Q: The target is an IS110 family transposase from Alphaproteobacteria, possibly just one domain: MDQNSTIIAVVELSQSSWLVAGMLPGVERQPRKKLEPNPERLLGLLHRWRDEAVKASRTITRIALAFEAGRSPPRYRVEENL

The starting binder is a nanobody: QVQLQESGGGLVQPGGSLRLSCIASGRTDSIDAQGWFRQVPGKERTFVSGIFWIGGFPYYVNSVKGRFTISRDRAKNTVYLQMNSLKPEDTAVYYCAAYDFSTLKDYWGQGTQVTVSS

Modelled complex:
Amino acid sequence: MDQNSTIIAVVELSQSSWLVAGMLPGVERQPRKKLEPNPERLLGLLHRWRDEAVKASRTITRIALAFEAGRSPPRYRVEENL
Amino acid sequence: QVQLQESGGGLVQPGGSLRLSCIASGRTDSIDAQGWFRQVPGKERTFVSGIFWIGGFPYYVNSVKGRFTISRDRAKNTVYLQMNSLKPEDTAVYYCAAYDFSTLKDYWGQGTQVTVSS
């Protein structure tokens, strides 16, 4: 995994909200956002995070996601290309 | 590269029921979540209900909780929306959506009309 070209996002799912934490290459802050449960809002957030990394002079080739729901182990998917 | 096809819309009296189906085809193995949206002419499309493929976690807007149930059949690549206790304000075109968050892609069906006559 190329750390300089991958966004890592962890989504904690609940009935009332989704808590999303990101690690963006080239960006010192680790952004966090509370979303209403709505996949369109999550997609919009991920677009904005990719744009932020691009402004920090990074090429983003993938987004690695992990999902958590209560006590379940994290679930995630990794893509090699965008 | 993912195609979505809705069905099951129609005309129903208040208090009635309909079941919407959304069949996905193509490269469906990359889909993280699916959802239902609805749109009344002249207004923005609004979210209704969704489900994550991993874990099968459903979620709903408050206005449909207890009346609508989202479910899936993995073997048929199909997501359902069971709509009970329908009200005139549920009248809209219902769209199925699918999301590949890893590549920032969304996919949309053509929509199916649901009309609840007052």
């Amino acid at each position: 995994m190329d750390q300089n070209s991958t966004i890592i996002a962890v989504v904690e799912l609940s009935q009332s909200s989704w808590l999303v934490a990101g690690m963006l290459p080239g960006v010192e802050r680790q952004p966090r956002k509370k979303l209403e449960p709505n996949p369109e809002r999550l997609l919009g957030l991920l677009h904005r995070w990719r744009d932020e990394a691009v402004k920090a002079s990074r090429t983003i080739t993938r987004i690695a996601l992990a999902f958590e729901a209560g006590r379940s182990p994290p679930r995630y998917r990794v893509e090699e290309n965008l | 590269q993912v195609q979505l096809q809705e069905s099951g819309g129609g005309l129903v009296q208040p208090g009635g029921s309909l079941r919407l189906s959304c069949i996905a085809s193509g490269r469906t193995d990359s889909i993280d979540a699916q959802g239902w949206f609805r749109q009344v002419p002249g207004k923005e499309r609004t979210f209704v209900s969704g489900i994550f493929w991993i874990g099968g976690f459903p979620y709903y807007v408050n206005s449909v909780k207890g009346r609508f149930t989202i479910s899936r059949d993995r073997a048929k690549n199909t997501v359902y929306l069971q709509m009970n206790s329908l009200k005139p304000e549920d009248t809209a075109v219902y769209y199925c959506a699918a999301y590949d968050f890893s590549t920032l892609k969304d996919y949309w069906g053509q929509g199916t009309q649901v009309t609840v006559s007052s």

Where do they meet?

A: The target offers a largely hydrophobic patch, with Pro39, Leu42, Leu43 and Leu46 on a helix and Leu13, Trp18, Ile63, Leu65 and Phe67 on strands. Its charged Glu40, Arg77 and Glu79 lie nearby. The nanobody binds mainly through CDR2 and CDR3 in the model. Numbering is sequential along each chain, not by an antibody scheme. All structures and outcomes here are computer predictions, not measurements.

Q: The first step changes the nanobody's aspartate 32 to tryptophan and phenylalanine 101 to isoleucine. What happens?

A: Asp32, in CDR1, forms a salt bridge with the target's Arg77. Phe101, in CDR3, rests against the target's Pro39, Leu42, Leu43, Leu46 and Leu65. The pair is predicted to be strongly deleterious. No reliable binding pose emerges, and this step cannot divide the blame.

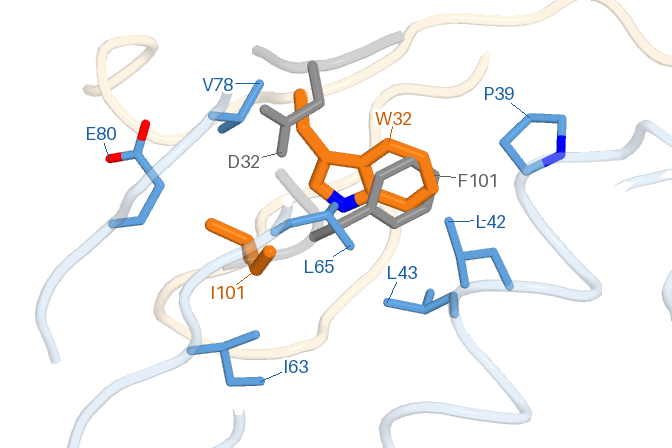
Phenylalanine 101 to isoleucine and aspartate 32 to tryptophan near the target's Pro39, Leu43 and Leu65, with old side chains gray, new ones orange and target residues blue. In every panel, a dashed line is a polar contact in that particular model; only those that persist from model to model count as bonds in the text.

Q: What about serine 102 to aspartate?

A: This CDR3 serine hydrogen-bonds to the backbone of the target's Ile63 and touches its Glu79. The substitution is predicted to be strongly deleterious, leaving no credible pose. Aspartate cannot donate the hydroxyl's hydrogen bond, and Glu79 may repel it.

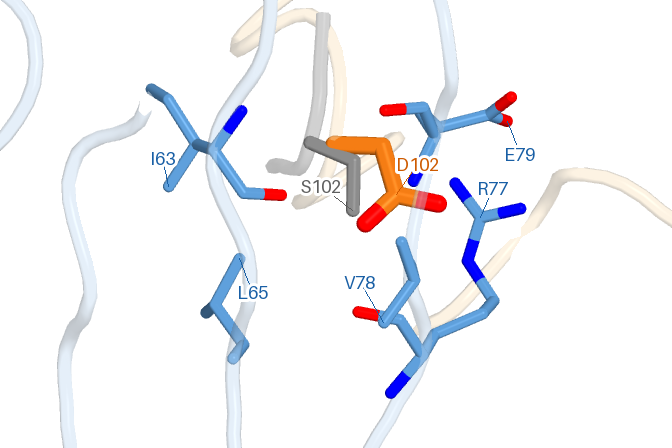
Serine 102 to aspartate, laid onto the earlier pose, by the target's Ile63 and Glu79.

Q: And isoleucine 54 to methionine?

A: Ile54, in CDR2, leans on the target's Arg75. The prediction is neutral. Methionine finds no consistent contact, so that packing seems dispensable.

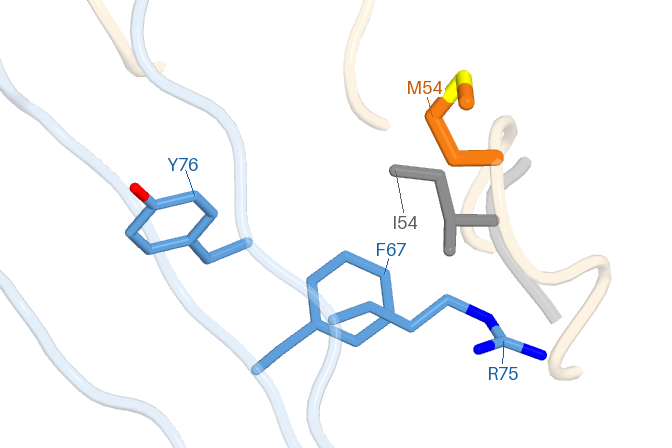
Isoleucine 54 to methionine near the target's Phe67 and Arg75.

Q: What does aspartate 32 to tryptophan do alone?

A: It again removes the partner of the target's Arg77, and is predicted to be strongly deleterious, with no dependable pose. Lost charge or added bulk could be responsible. This alone could explain the first step, so the effect of Ile101 remains unknown.

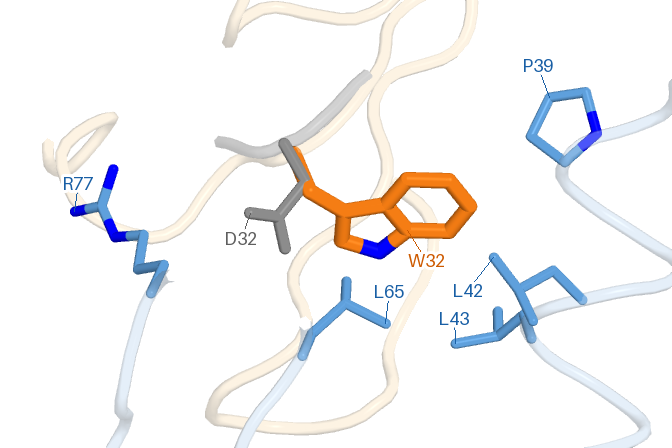
Aspartate 32 to tryptophan, with the target's Leu65 and Arg77.

Q: How does aspartate 106 to arginine fare?

A: Asp106, in CDR3, touches the target's Leu43. The change is predicted to be beneficial and becomes the running best. Arginine keeps that contact and forms a salt bridge with the target's Glu40, which also gains a hydrogen bond from the nanobody's Tyr99. A positive charge probably suits this acidic neighbor better.

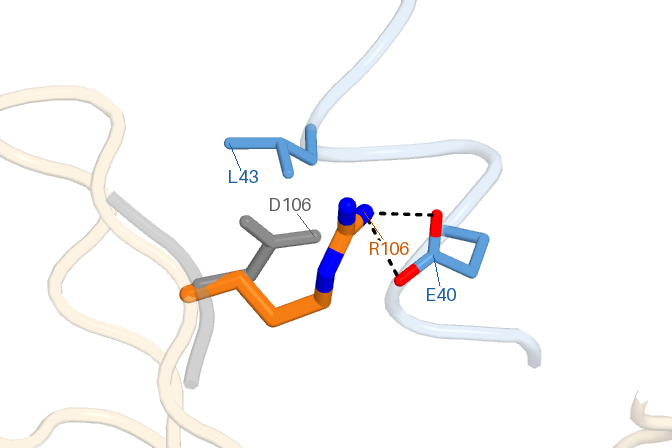
Aspartate 106 to arginine beside the target's Glu40 and Leu43.

Q: From there, tyrosine 59 to histidine?

A: Tyr59, in CDR2, lies against the target's Trp18 and Pro37. The substitution is predicted to be neutral and is not kept. Histidine hydrogen-bonds to the target's Glu36 and Asn38 instead, while CDR1 loses backbone hydrogen bonds to the target's Arg77. Gains and losses may cancel.

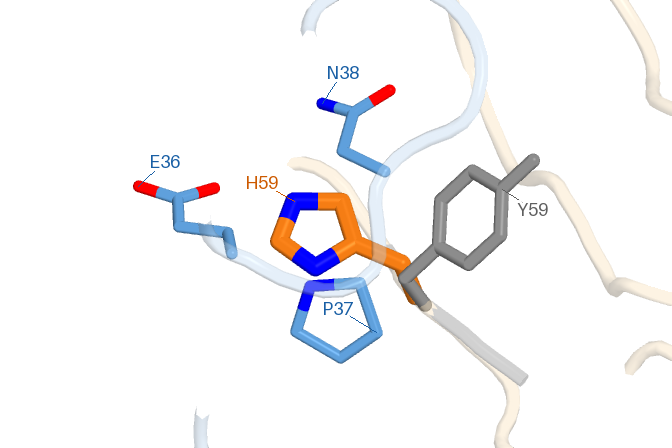
Tyrosine 59 to histidine by the target's Glu36, Pro37 and Asn38, with the old binder laid onto the new pose.

Q: What about arginine 106 to tyrosine?

A: Arg106 contacts the target's Leu43 and pairs with its Glu40. Tyrosine is predicted to be strongly deleterious. It retains only the Leu43 contact, suggesting that packing cannot replace the salt bridge.

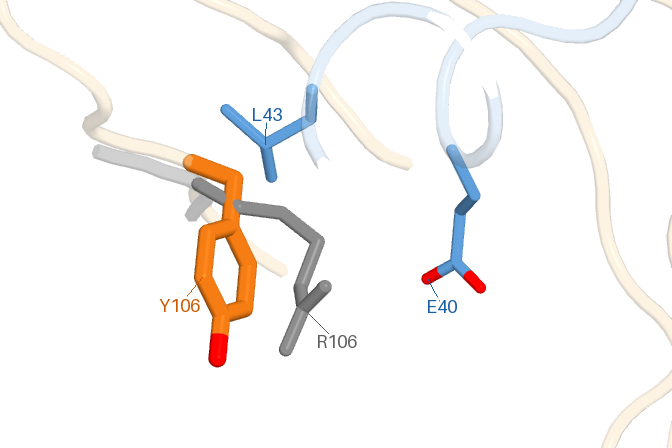
Arginine 106 to tyrosine near the target's Glu40 and Leu43.

Q: And phenylalanine 57 to threonine?

A: Phe57, in CDR2, covers the target's Leu13, Ser14, Gln15 and Ala69. The predicted effect is neutral, so phenylalanine stays. Threonine only grazes Leu13, implying that the ring adds less than its contacts suggest.

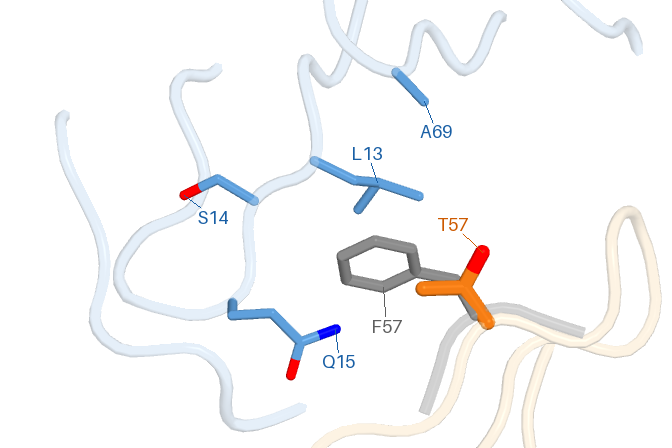
Phenylalanine 57 to threonine by the target's Leu13, Ser14, Gln15 and Ala69.

Q: And phenylalanine 57 to leucine?

A: Replacing the same ring is again predicted to be neutral, and the running best stands. Leucine just brushes the target's Ser14 and Trp18. The position appears tolerant of smaller side chains.

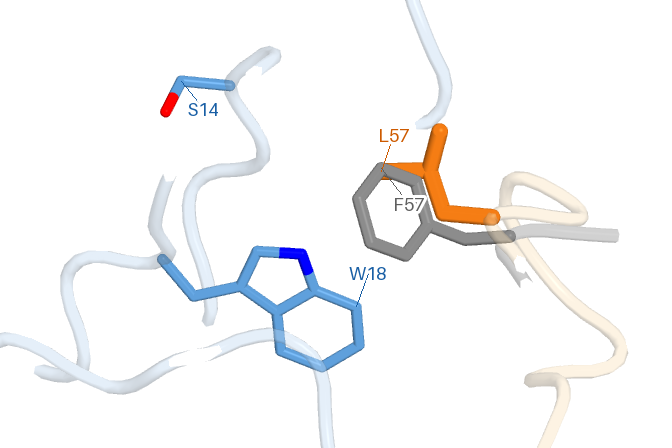
Phenylalanine 57 to leucine near the target's Ser14 and Trp18, with the old binder laid onto the new pose.

Q: What comes of isoleucine 54 to glutamine together with threonine 103 to arginine?

A: In the running best, Ile54 touches the target's Arg75 and Arg77, and Thr103, in CDR3, touches its Leu82. Together they are predicted to be beneficial, and both carry forward. Gln54 still meets Arg75, and Arg103 forms a salt bridge with the target's Glu79, although the nanobody's Ser102 loses its backbone-to-backbone bond with the target's Ile63. The new bridge is a plausible cause, but neither substitution is tested alone.

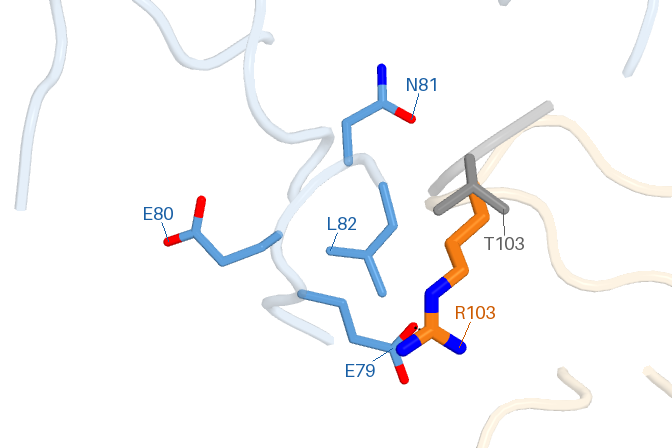
Threonine 103 to arginine near the target's Glu79 and Leu82.

Q: What does arginine 106 to tyrosine do in this background?

A: Arg106 still bridges to the target's Glu40. The substitution is predicted to be deleterious, though less severely than before. Tyrosine touches only the target's Leu43, and the nanobody's Tyr99 also lets go of Glu40, so arginine may support both interactions.

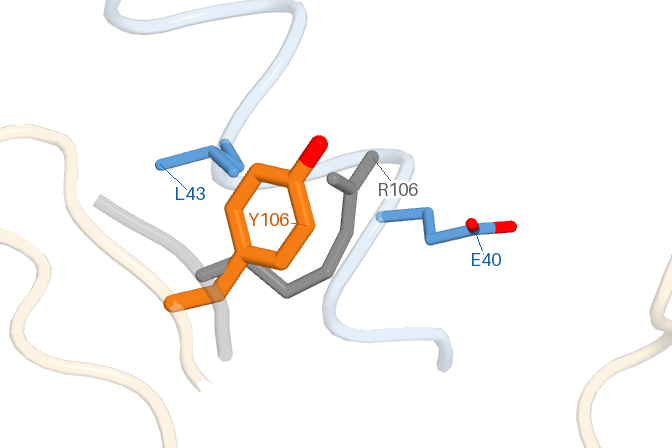
Arginine 106 to tyrosine in the updated design, by the target's Glu40 and Leu43.

Q: How about serine 30 to glycine?

A: Ser30, in CDR1, only skims the target's Arg77 and Glu79. Glycine is predicted to be neutral and is not adopted. It makes no lasting contact, but there seems little to lose.

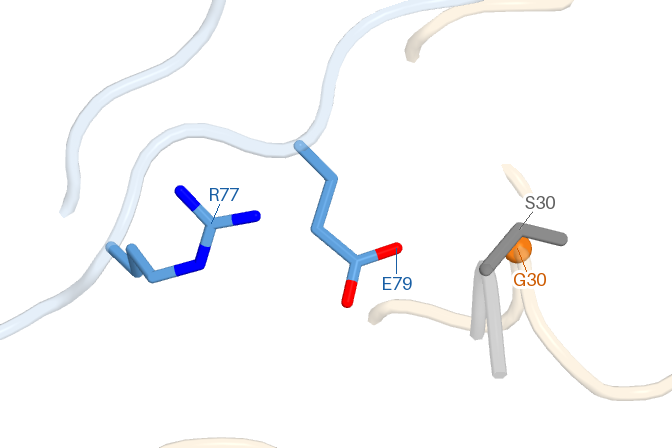
Serine 30 to glycine near the target's Arg77 and Glu79.

Q: And serine 30 to lysine?

A: Starting from the same faint contacts, this too is predicted to be neutral, so serine remains. Lysine forms a salt bridge with the target's Glu79 and a backbone hydrogen bond to its Arg77. It also sits near Arg77's positive charge, which may offset the gains.

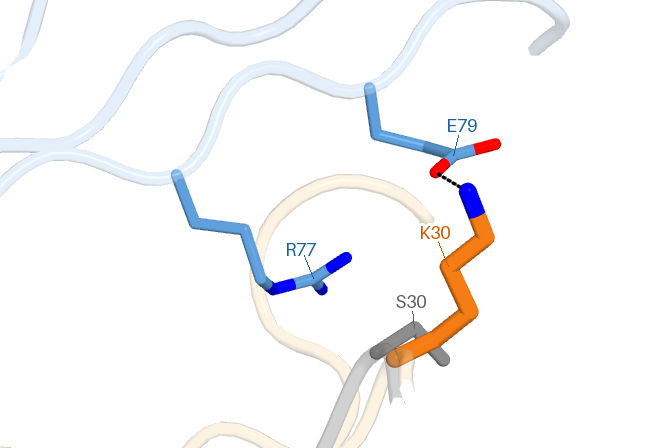
Serine 30 to lysine, with the target's Arg77 and Glu79.

Q: What about glycine 55 to valine?

A: Gly55, in CDR2, scarcely reaches the target's Arg75. Valine is predicted to be beneficial and joins the running best. It lightly touches the target's Leu13, Phe67 and Ala69. It may extend the hydrophobic cover or stiffen the loop, but such faint contacts do not settle the reason.

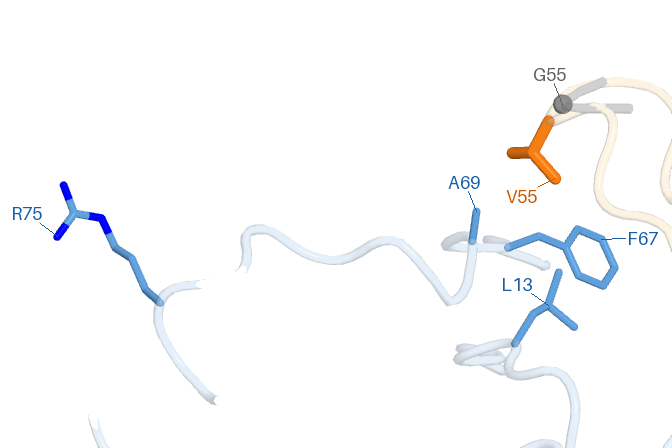
Glycine 55 to valine among the target's Leu13, Phe67, Ala69 and Arg75.

Q: And lysine 105 to arginine?

A: Lys105, in CDR3, makes a glancing contact with the target's Leu43. The swap is predicted to be neutral and is left out. Arginine keeps the same charge and the same marginal contact.

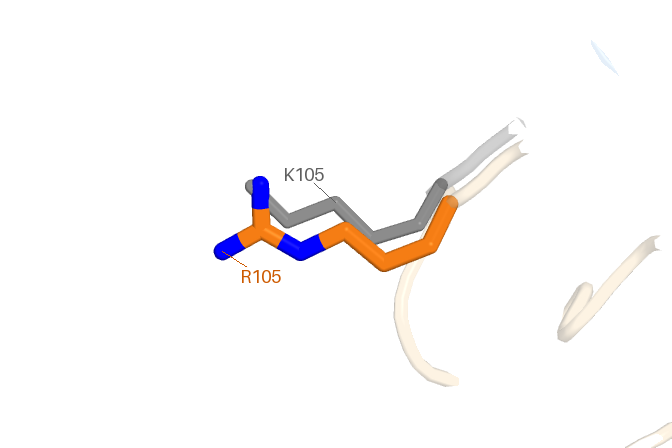
Lysine 105 to arginine, with no target residue close enough to draw.

Q: How does arginine 106 to threonine turn out?

A: Arg106 lies against the target's Glu40 and pairs with its charge. The change is predicted to be deleterious. Threonine hardly reaches the target's Glu40 or Leu43, and the nanobody's Ser102 loses its hydrogen bond to the target's Ile63. As with tyrosine, the missing salt bridge is the likely cost.

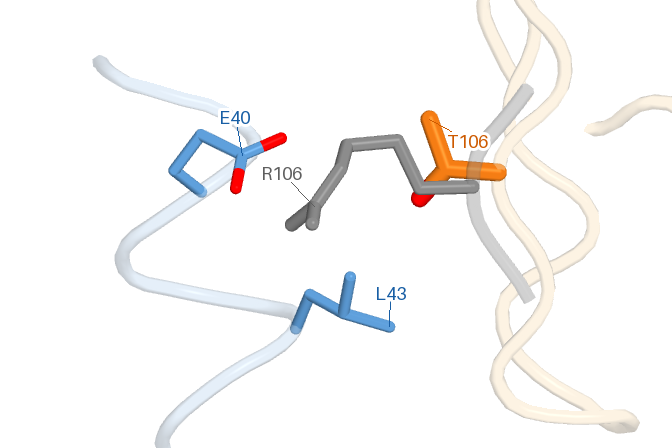
Arginine 106 to threonine beside the target's Glu40 and Leu43.

Q: What about phenylalanine 57 to methionine with phenylalanine 101 to aspartate?

A: Phe57 covers the target's Leu13, Ser14, Gln15 and Ala69, while Phe101 nestles among its Pro39, Leu42, Leu43, Leu46, Leu65 and Phe67. The combination is predicted to be strongly deleterious, with no trustworthy pose. Burying a charge at 101 is the likelier problem, since 57 tolerates other replacements, but neither change is isolated.

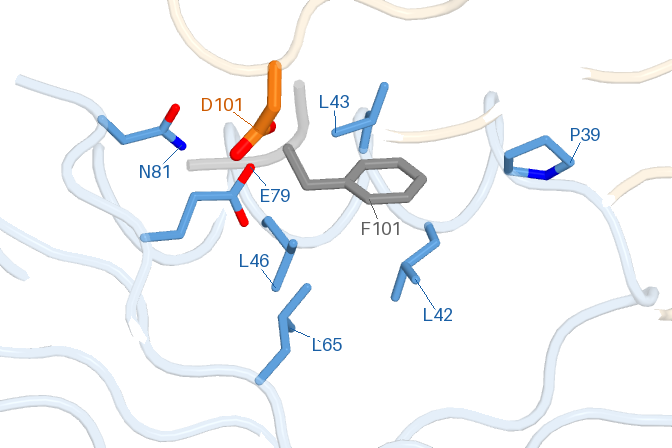
Phenylalanine 101 to aspartate near the target's Pro39, Leu42, Leu43, Leu46 and Leu65.

Q: And proline 58 to serine?

A: Pro58, in CDR2, hydrogen-bonds through its backbone to the target's Gln15. Serine is predicted to be neutral, so proline stays. The bond survives, presumably because it does not depend on the side chain.

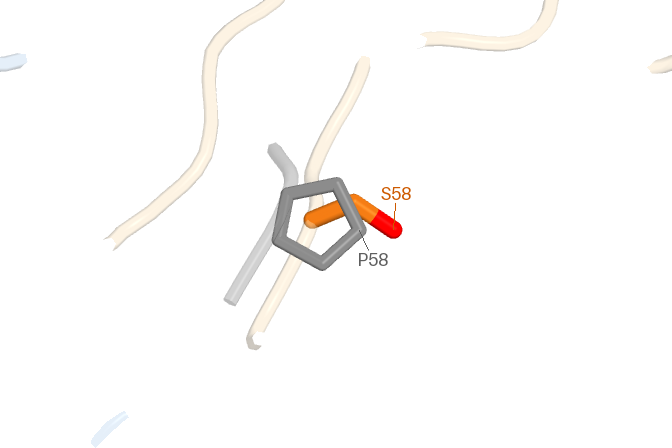
Proline 58 to serine, with no target residue near enough to show.

Q: Which design is best overall?

A: The one carrying glutamine 54, valine 55, arginine 103 and arginine 106, which is predicted to bind far better than the start, with a confidently modelled interface: QVQLQESGGGLVQPGGSLRLSCIASGRTDSIDAQGWFRQVPGKERTFVSGIFWQVGFPYYVNSVKGRFTISRDRAKNTVYLQMNSLKPEDTAVYYCAAYDFSRLKRYWGQGTQVTVSS

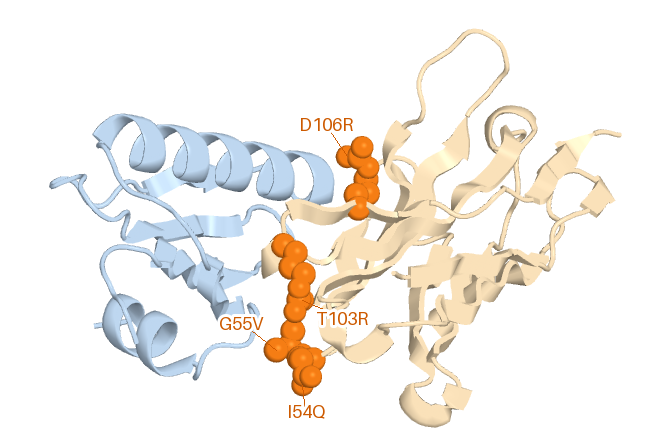
The whole final complex, with the target pale blue, the binder pale orange and side chains that differ from the start as orange spheres.

Q: What does this target want from a binder?

A: The predictions favor a hydrophobic core with well-placed positive charge beside it. The nanobody's Tyr99, Phe101 and Leu104 cover the target's helix around Leu43, while its Phe52 meets the target's Leu13, Trp18 and Phe67. Their importance is inferred mainly from contacts, as none is changed alone.

The clearest preference is for arginine at 106, facing the target's Glu40, over aspartate, tyrosine or threonine. Valine is favored over glycine at 55. Gln54 and Arg103 are favored as a pair, although the Arg103 salt bridge is not among the final model's contacts. Positions 30, 57, 58, 59 and 105 tolerate the substitutions tried without predicted gain.

The predictions favor keeping serine at 102, bonded to the target's Ile63 backbone, and avoiding aspartate there and probably at 101. They also disfavor tryptophan at 32, where the final aspartate lies against the target's Phe67 and room may be limited.